Scientist: An arginine in our target, the HTH-type transcriptional repressor AllR, offers a binder both a strand backbone to pair with and a positive charge.

The target sequence is: MALSSAIERAFTILECFGKNQKPLRLADVVDDLGLPKQTVHRLIKQLEGMDLLERDIQPEKFRLGTRMRTLGIASIVSQNQTAFTRAILEDLKNRFEETVNVGVLDNGEVLYIDRVECHWPLRVQLSPGSKVKVHCTAIGKLLLAHLPEPQFAVTLRNLTLEKYTQNTIVDVVALEAECKKIRAQGYSENIGEDLQGLVALAVPVYGEGGKVIAGIAVHAPEARTSLKTMHFHLGALTDAAARLGAALTAGNS

The starting minibinder is: SSKKVPLARVVDGKIVPIPKEEFEELLKELPPKYREEVIKFYEVIEENPDSKKVDPEMVPEVELP

This is the structural model for those sequences.
Amino acid sequence: MALSSAIERAFTILECFGKNQKPLRLADVVDDLGLPKQTVHRLIKQLEGMDLLERDIQPEKFRLGTRMRTLGIASIVSQNQTAFTRAILEDLKNRFEETVNVGVLDNGEVLYIDRVECHWPLRVQLSPGSKVKVHCTAIGKLLLAHLPEPQFAVTLRNLTLEKYTQNTIVDVVALEAECKKIRAQGYSENIGEDLQGLVALAVPVYGEGGKVIAGIAVHAPEARTSLKTMHFHLGALTDAAARLGAALTAGNS
Amino acid sequence: SSKKVPLARVVDGKIVPIPKEEFEELLKELPPKYREEVIKFYEVIEENPDSKKVDPEMVPEVELP
């Protein structure tokens, strides 16, 4: 590695952990980056002391720490509040005439990071920073369905499939089948699974390498609309998701 | 200023519709064109006693003028 600052090297180490998405030993980081072993060791200890890295259950391994997760969530929330991303969501809201939400998967729950409210008096409020269950929301099932296979299997087995309505999926085999359906069709539906009388439609937001980084969902009372009516605008929802994905990864405005 | 009125509350981890008296007062303040959808949704809440815990931010509200 050519001459680089300690800050540049520290960020390169953090990116190594983000790229590998598993706990790593010191030697794994040295091999991946080609930096001197004592340099990597010193920087890992500093990053651990700052809670940007932490020790895994296996004490010779490290993983991204709690402080890094907090910064990551804050960054995502901040980026989705730009004028460009707001315009994308406003256009969707005008088409559906219903509330539009953006969410990510965080620790086995859905974290909502942006929304544009409908104009109707009757609504369900989902503020940025709110967390909801994965198995009973359109956006949650969408995000779950698009996890890489090892992570999908682990997440699926660790979910608590609490019953909220008679429509809630409470069987792991049934939820797995629903996820396969979602992957095949490219969208997710919810018919009163979290609260009776609500319907939702969700599509994936793709980032670099075709990875799903978020979901966009429209969520509405059945008293006012239907999944059939909402499905008429599925193409617009998918197009908006593509534009949002480009904006979040490439900074296109 | 606008006023937000919930259609339900979380009591002992269950979603419970607001009392009929409160709901009827809410309807009086709501423009007539929105009443049918709100009534239908309130009735759905009433008819689904097996509903369990709901995130408090998921509880339906009505924004009054």
């Amino acid at each position: 590695m050519a001459l680089s600052s300690a800050i540049e090297r520290a960020f390169t180490i953090l990116e190594c952990f983000g790229k590998n998405q598993k706990p790593l030993r010191l030697a794994d980081v040295v091999d991946d980056l080609g930096l001197p072993k004592q340099t990597v060791h010193r920087l890992i200890k500093q990053l651990e002391g700052m809670d940007l890295l932490e020790r895994d259950i296996q004490p010779e391994k490290f993983r991204l720490g709690t402080r890094m997760r907090t910064l990551g969530i804050a960054s995502i929330v901040s980026q989705n509040q730009t004028a460009f991303t707001r315009a994308i969501l406003e256009d969707l809201k005008n088409r559906f005439e219903e509330t539009v939400n953006v969410g990510v998967l965080d620790n086995g729950e859905v974290l909502y990071i942006d929304r544009v409210e409908c104009h109707w008096p009757l609504r369900v409020q989902l503020s940025p920073g709110s967390k909801v269950k994965v198995h009973c929301t359109a956006i949650g099932k969408l995000l779950l369905a698009h996890l890489p296979e090892p992570q999908f299997a682990v997440t699926l087995r660790n979910l608590t499939l609490e019953k909220y309505t008679q429509n809630t999926i409470v069987d792991v085999v049934a939820l797995e089948a629903e996820c396969k359906k979602i992957r095949a069709q490219g969208y997710s539906e919810n018919i009163g699974e979290d609260l009776q009388g609500l319907v939702a439609l969700a599509v994936p937001v793709y980032g670099e390498g075709g990875k799903v980084i978020a979901g966009i969902a429209v969520h509405a009372p059945e008293a006012r609309t239907s999944l059939k009516t909402m499905h008429f605008h599925l193409g617009a929802l998918t197009d908006a998701a593509a534009r949002l994905g480009a904006a979040l990864t490439a900074g296109n405005s | 200023s606008s006023k937000k009125v919930p259609l339900a509350r979380v009591v002992d981890g269950k979603i419970v519709p607001i009392p009929k008296e409160e709901f009827e007062e809410l309807l009086k303040e709501l423009p007539p064109k929105y009443r049918e959808e709100v009534i239908k949704f309130y009735e759905v809440i009433e008819e689904n006693p097996d509903s369990k815990k709901v995130d408090p931010e998921m509880v339906p509200e009505v924004e009054l003028p």

How do they meet?

Colleague: Binder Glu61 and Glu63 form backbone hydrogen bonds with target Arg123 and Pro121 respectively, and Glu63 also salt-bridges that arginine. A binder helix lies against target Trp120, Leu122 and Gln196. The structures and outcomes are all computed, so each verdict reflects a prediction and not a measurement.

Scientist: What does V59I do in the binder loop before the pairing strand?

Colleague: Predicted affinity rises. Val59 has no consistent target contact, while the larger isoleucine grazes target Gln125 and Leu195. Binder Phe41 and Met58 each lose a contact, so the gain is not easily explained. This mutant becomes the working design.

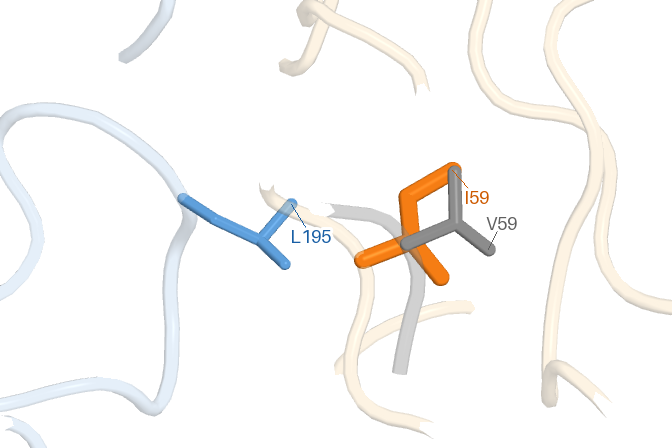
V59I beside target Leu195, with the old side chain gray, the new one orange and target residues blue. Only one of the repeated predictions is pictured each time, with dashes for its possible hydrogen bonds; a bond that most other predictions lack is treated as absent in the text.

Scientist: And V44Y, on the helix?

Colleague: It is expected to hurt. Valine rests against target Gln196, whereas tyrosine meets Gly197 instead. The ring may be too bulky to sit as valine does against this target loop, so Val44 stays.

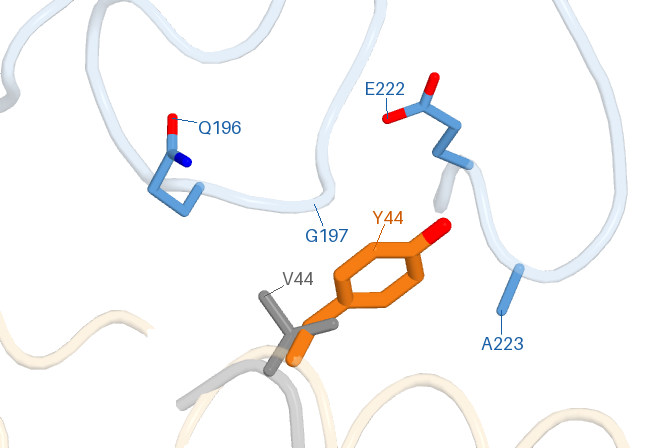
V44Y with target Gln196, Gly197, Glu222 and Ala223.

Scientist: What about V62F, in the pairing strand?

Colleague: That is predicted to diminish binding. Val62 lies against target Leu122, but the phenylalanine cannot be placed reliably. Valine's branched side chain favors strands, and a ring might crowd the backbone pairing on either side. We keep valine.

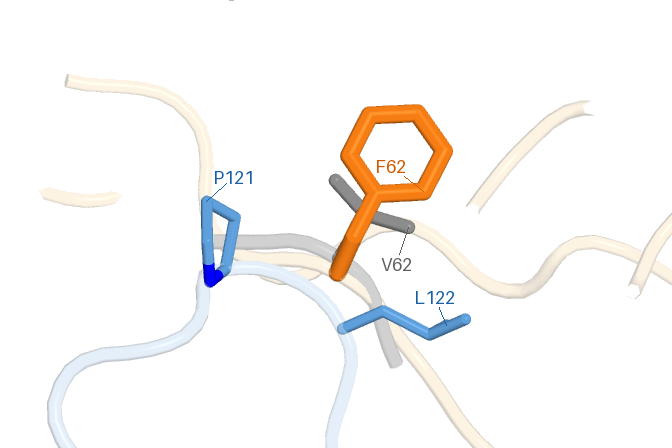
V62F with target Pro121 and Leu122.

Scientist: How does E37W fare on the helix?

Colleague: It underperforms in silico. Glu37 forms a salt bridge with target Arg224. Tryptophan touches target Trp120, Ala223 and Arg224, but carries no charge, and binder Val62 loses target Leu122. The added surface apparently fails to repay those losses, so glutamate remains.

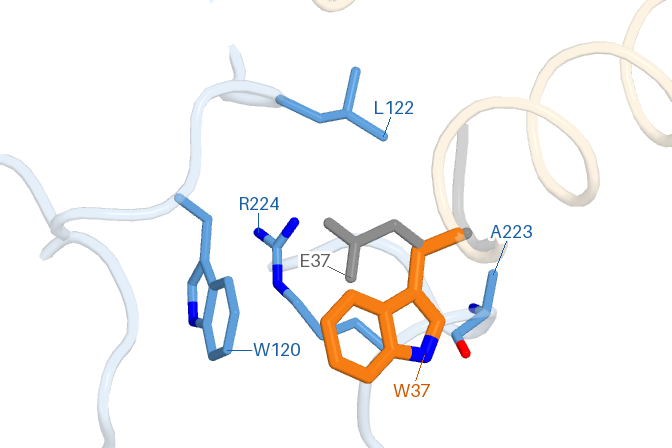
E37W with target Trp120, Leu122, Ala223 and Arg224.

Scientist: Back on the strand, what happens with V62W?

Colleague: Predicted affinity falls sharply. Valine's contact with target Leu122 gives way to an uncertain arrangement. Tryptophan is larger than phenylalanine and fares worse, which suggests limited room here. Val62 stays.

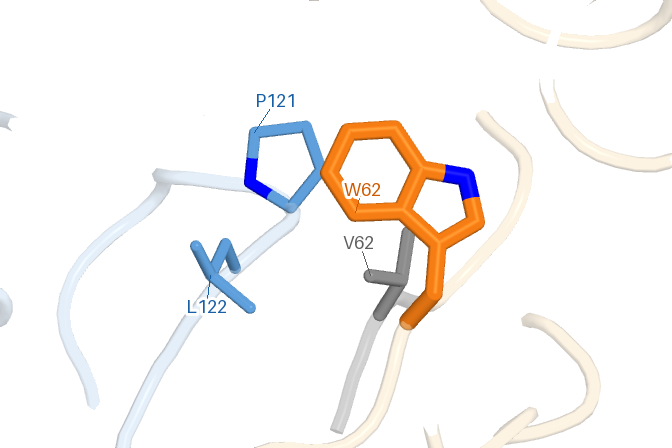
V62W with target Pro121 and Leu122.

Scientist: And E61N next door?

Colleague: It is expected to enhance affinity. Asparagine keeps the backbone bond to target Arg123 while giving up glutamate's contact with Gln125. Binder Met58 loses target Asp194, but binder Glu57 gains a hydrogen bond to the backbone of target Ser127, which may account for the benefit. Asn61 joins the working design.

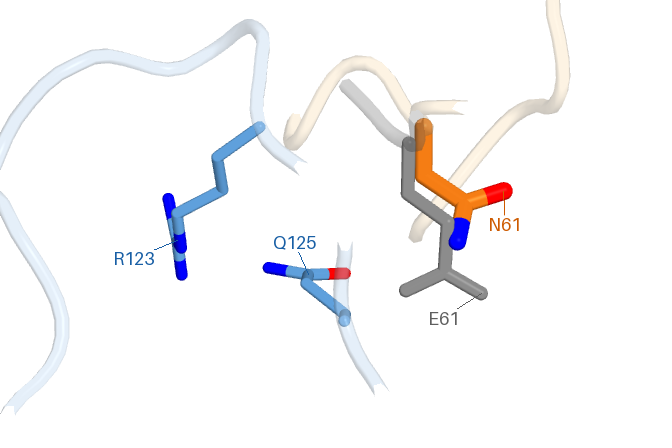
E61N with target Arg123 and Gln125.

Scientist: What comes of Y34V/V62P?

Colleague: The pair is expected to reduce affinity greatly, and is dropped. Beforehand, binder Tyr34 covers target Trp120 and Pro121 from the helix, and Val62 brushes target Pro121 and Leu122. Neither replacement has a dependable position. Valine removes an aromatic face and proline tends to disrupt strands, so either or both could be responsible.

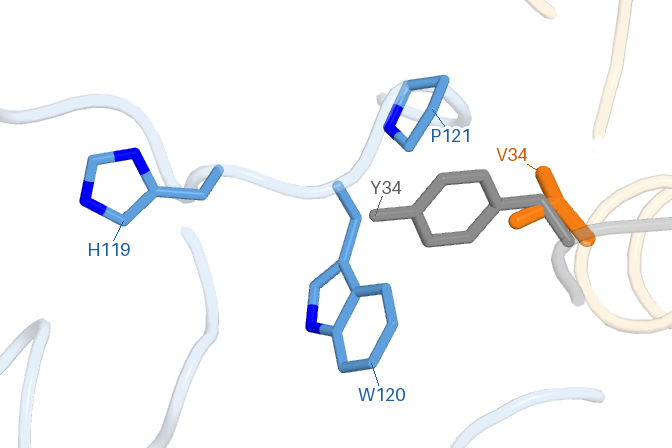
Y34V with target His119, Trp120 and Pro121.

Scientist: What about D55H, in the loop after the helix?

Colleague: Predicted affinity is essentially unchanged. Aspartate only skims target Lys131, while histidine hydrogen-bonds to its backbone and meets Val132. Other contacts appear too, including a hydrogen bond from binder Lys4 to target Gln125, yet they bring no clear advantage. The working design keeps Asp55.

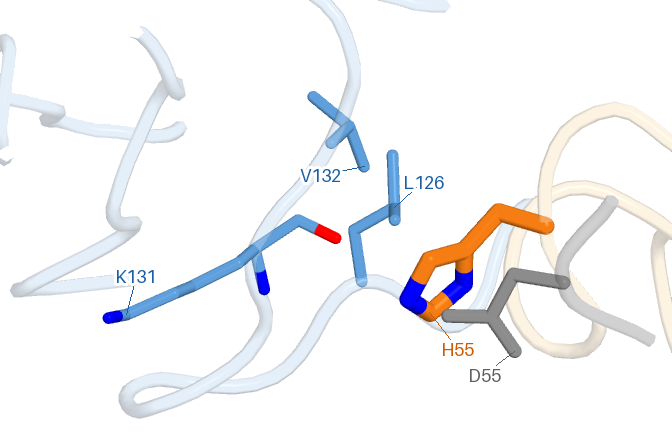
D55H with target Leu126, Lys131 and Val132.

Scientist: And N61F on the strand?

Colleague: It performs about the same in silico. The backbone bond to target Arg123 persists, as it requires no particular side chain, and the ring spreads over Arg123, Val124 and Gln125. Binder Pro60 loses target Leu122, perhaps offsetting that packing. Asn61 is retained.

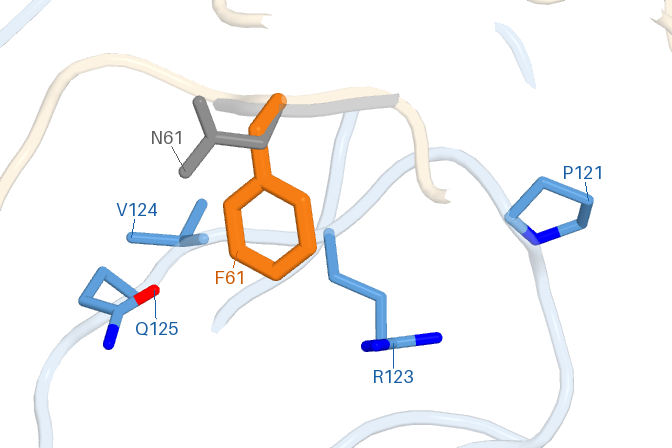
N61F with target Pro121, Arg123, Val124 and Gln125.

Scientist: How does Y34R/E57D/E63P compare?

Colleague: It is predicted to diminish binding severely. In the working design, Tyr34 contacts target Trp120 and Pro121, Glu57 hydrogen-bonds to target Ser127 and Ser130, and Glu63 holds target Pro121 and Arg123. None of the new residues is placed with confidence. Arginine lacks the ring, aspartate has less reach, and proline has neither a charge nor a backbone NH. Their effects cannot be separated, and none is kept.

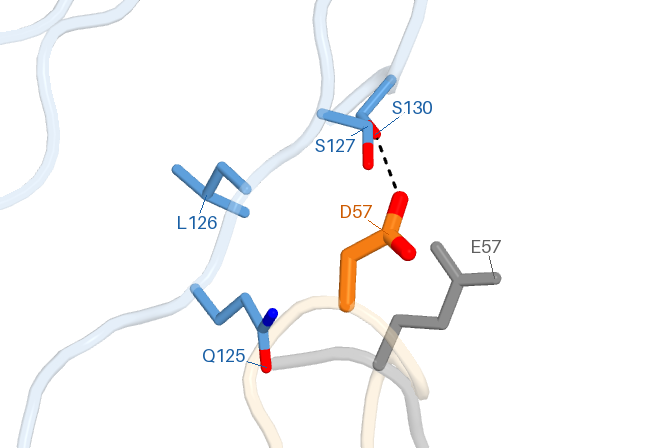
E57D with target Gln125, Leu126, Ser127 and Ser130.

Scientist: What does F41M/K53P do?

Colleague: This mutant outperforms the working design in silico and replaces it. On the helix, Met41 keeps phenylalanine's contacts with target Leu122 and Gly197 but loses Leu198 and Pro221. In the loop, Pro53 makes only glancing contact with target Tyr164, as lysine does. Flexible methionine might fit more easily, or proline might steady the loop, but the contacts don't settle it.

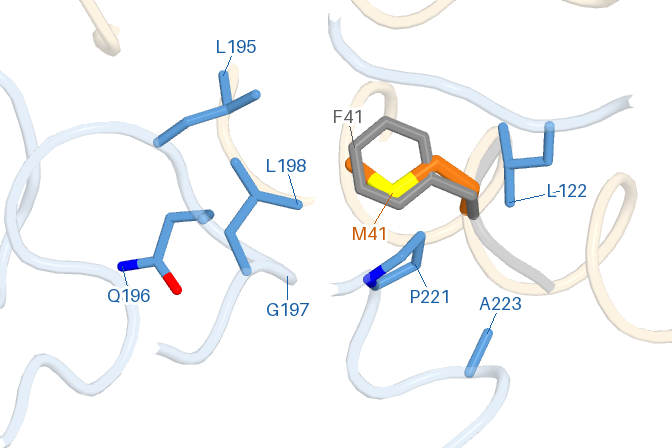
F41M with target Leu122, Gly197, Leu198, Pro221 and their neighbors.

Scientist: And D55H on this background?

Colleague: Now it is expected to help. Aspartate lightly touches target Leu126 and Lys131, whereas histidine settles against Leu126 and Ser130. Binder Met58 meanwhile trades target Leu126 for Asp194. Since the same substitution is neutral without Met41 and Pro53, that pair may alter how the loop presents the ring. His55 is carried forward.

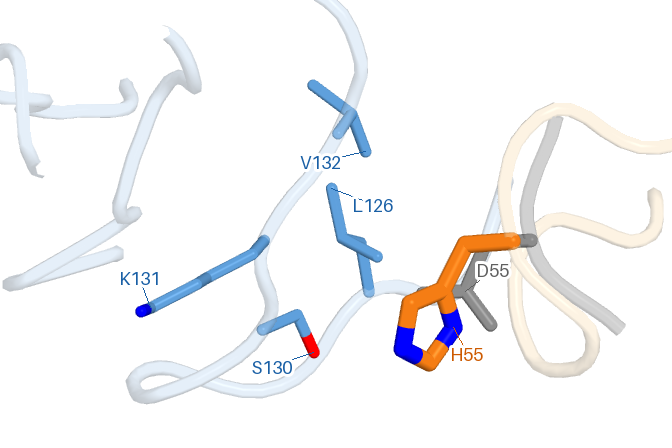
D55H with target Leu126, Ser130, Lys131 and Val132.

Scientist: What about K4N/Y34F/N61F?

Colleague: Together they are predicted to boost binding, and all three are adopted. In the binder's first strand, position 4 swaps a faint contact with target Gln125 for one with Arg123. Phe34 covers target Trp120 and Pro121 just as tyrosine does, so the hydroxyl seems dispensable. Phe61 keeps its backbone bond and adds packing along target Arg123, Val124 and Gln125. N61F alone is neutral on the earlier background, and no single substitution can take the credit here.

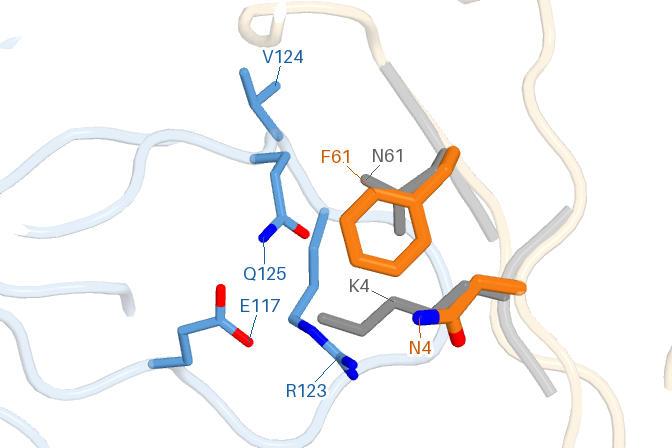
N61F and K4N with target Glu117, Arg123, Val124 and Gln125.

Scientist: How does V44I do on the helix?

Colleague: Predicted affinity holds steady. Isoleucine preserves valine's contact with target Gln196 and also reaches Gly197. Set beside the tyrosine result, this suggests that modest growth is tolerated if the Gln196 contact survives. Val44 remains.

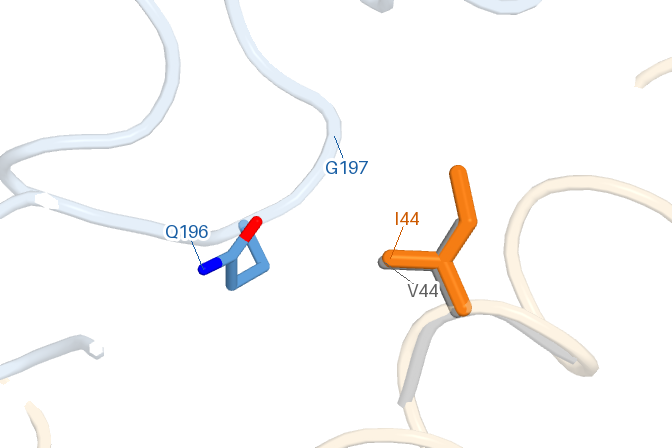
V44I with target Gln196 and Gly197.

Scientist: And K52G in the loop?

Colleague: It is expected to make little difference. Lys52 lies against target Glu162 and Tyr164, with a salt bridge to the former and a backbone hydrogen bond to the latter. Glycine keeps only the backbone bond. The side chain may contribute little, or new contacts elsewhere, such as binder Ile15 with target Leu195, may compensate. Lys52 stays.

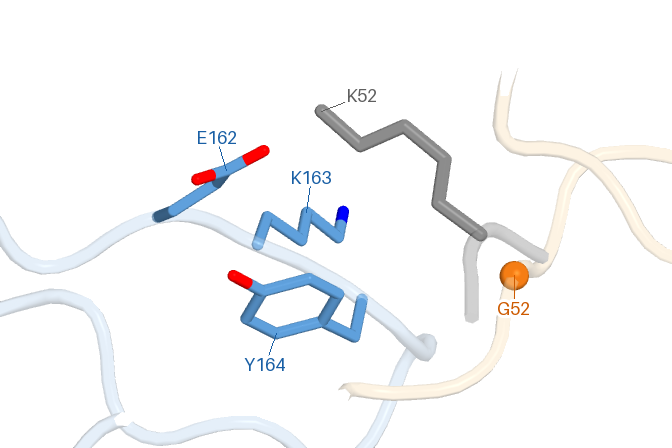
K52G with target Glu162, Lys163 and Tyr164.

Scientist: Which design comes out best overall?

Colleague: The one carrying K4N/Y34F/F41M/K53P/D55H/V59I/E61F. Its predicted affinity is far above that of the start, and its interface is modelled with confidence.

Its sequence is: SSKNVPLARVVDGKIVPIPKEEFEELLKELPPKFREEVIKMYEVIEENPDSKPVHPEMIPFVELP

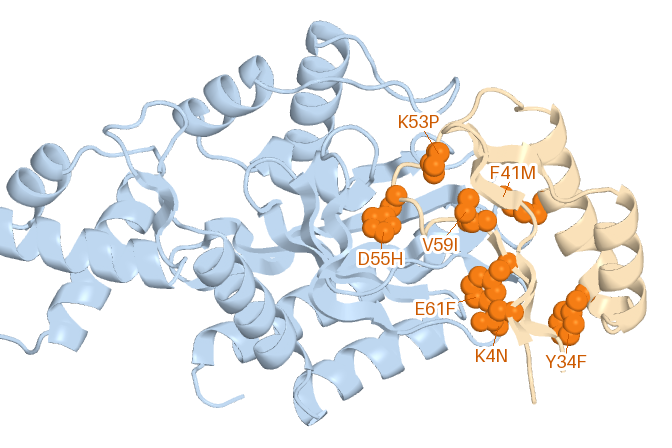
The final complex, with the target pale blue, the binder pale orange and side chains that differ from the start as orange spheres.

Scientist: So what does this target want from a binder?

Colleague: The predictions favor a strand whose positions 61 and 63 pair with the backbone of target Arg123 and Pro121. Asparagine or phenylalanine suits 61, compact valine suits 62, and Glu63 answers the arginine's charge.

On the binder helix, they favor an aromatic ring at 34 against target Trp120 and Pro121, glutamate at 37 for target Arg224, and valine or isoleucine at 44 against target Gln196. Met41, facing target Leu122, is favored together with Pro53. In the loop, Ile59 is preferred to valine, Glu57 supplies hydrogen bonds to target Ser127, and His55 is expected to help once Met41 and Pro53 are present.

They argue against large rings at 44 or 62 and against trading the charge at 37 for bulk. Proline at 62 or 63 also looks risky, though it appears only alongside other substitutions. Extra contacts alone do not reliably raise predicted affinity, so judge each substitution in the design that will carry it.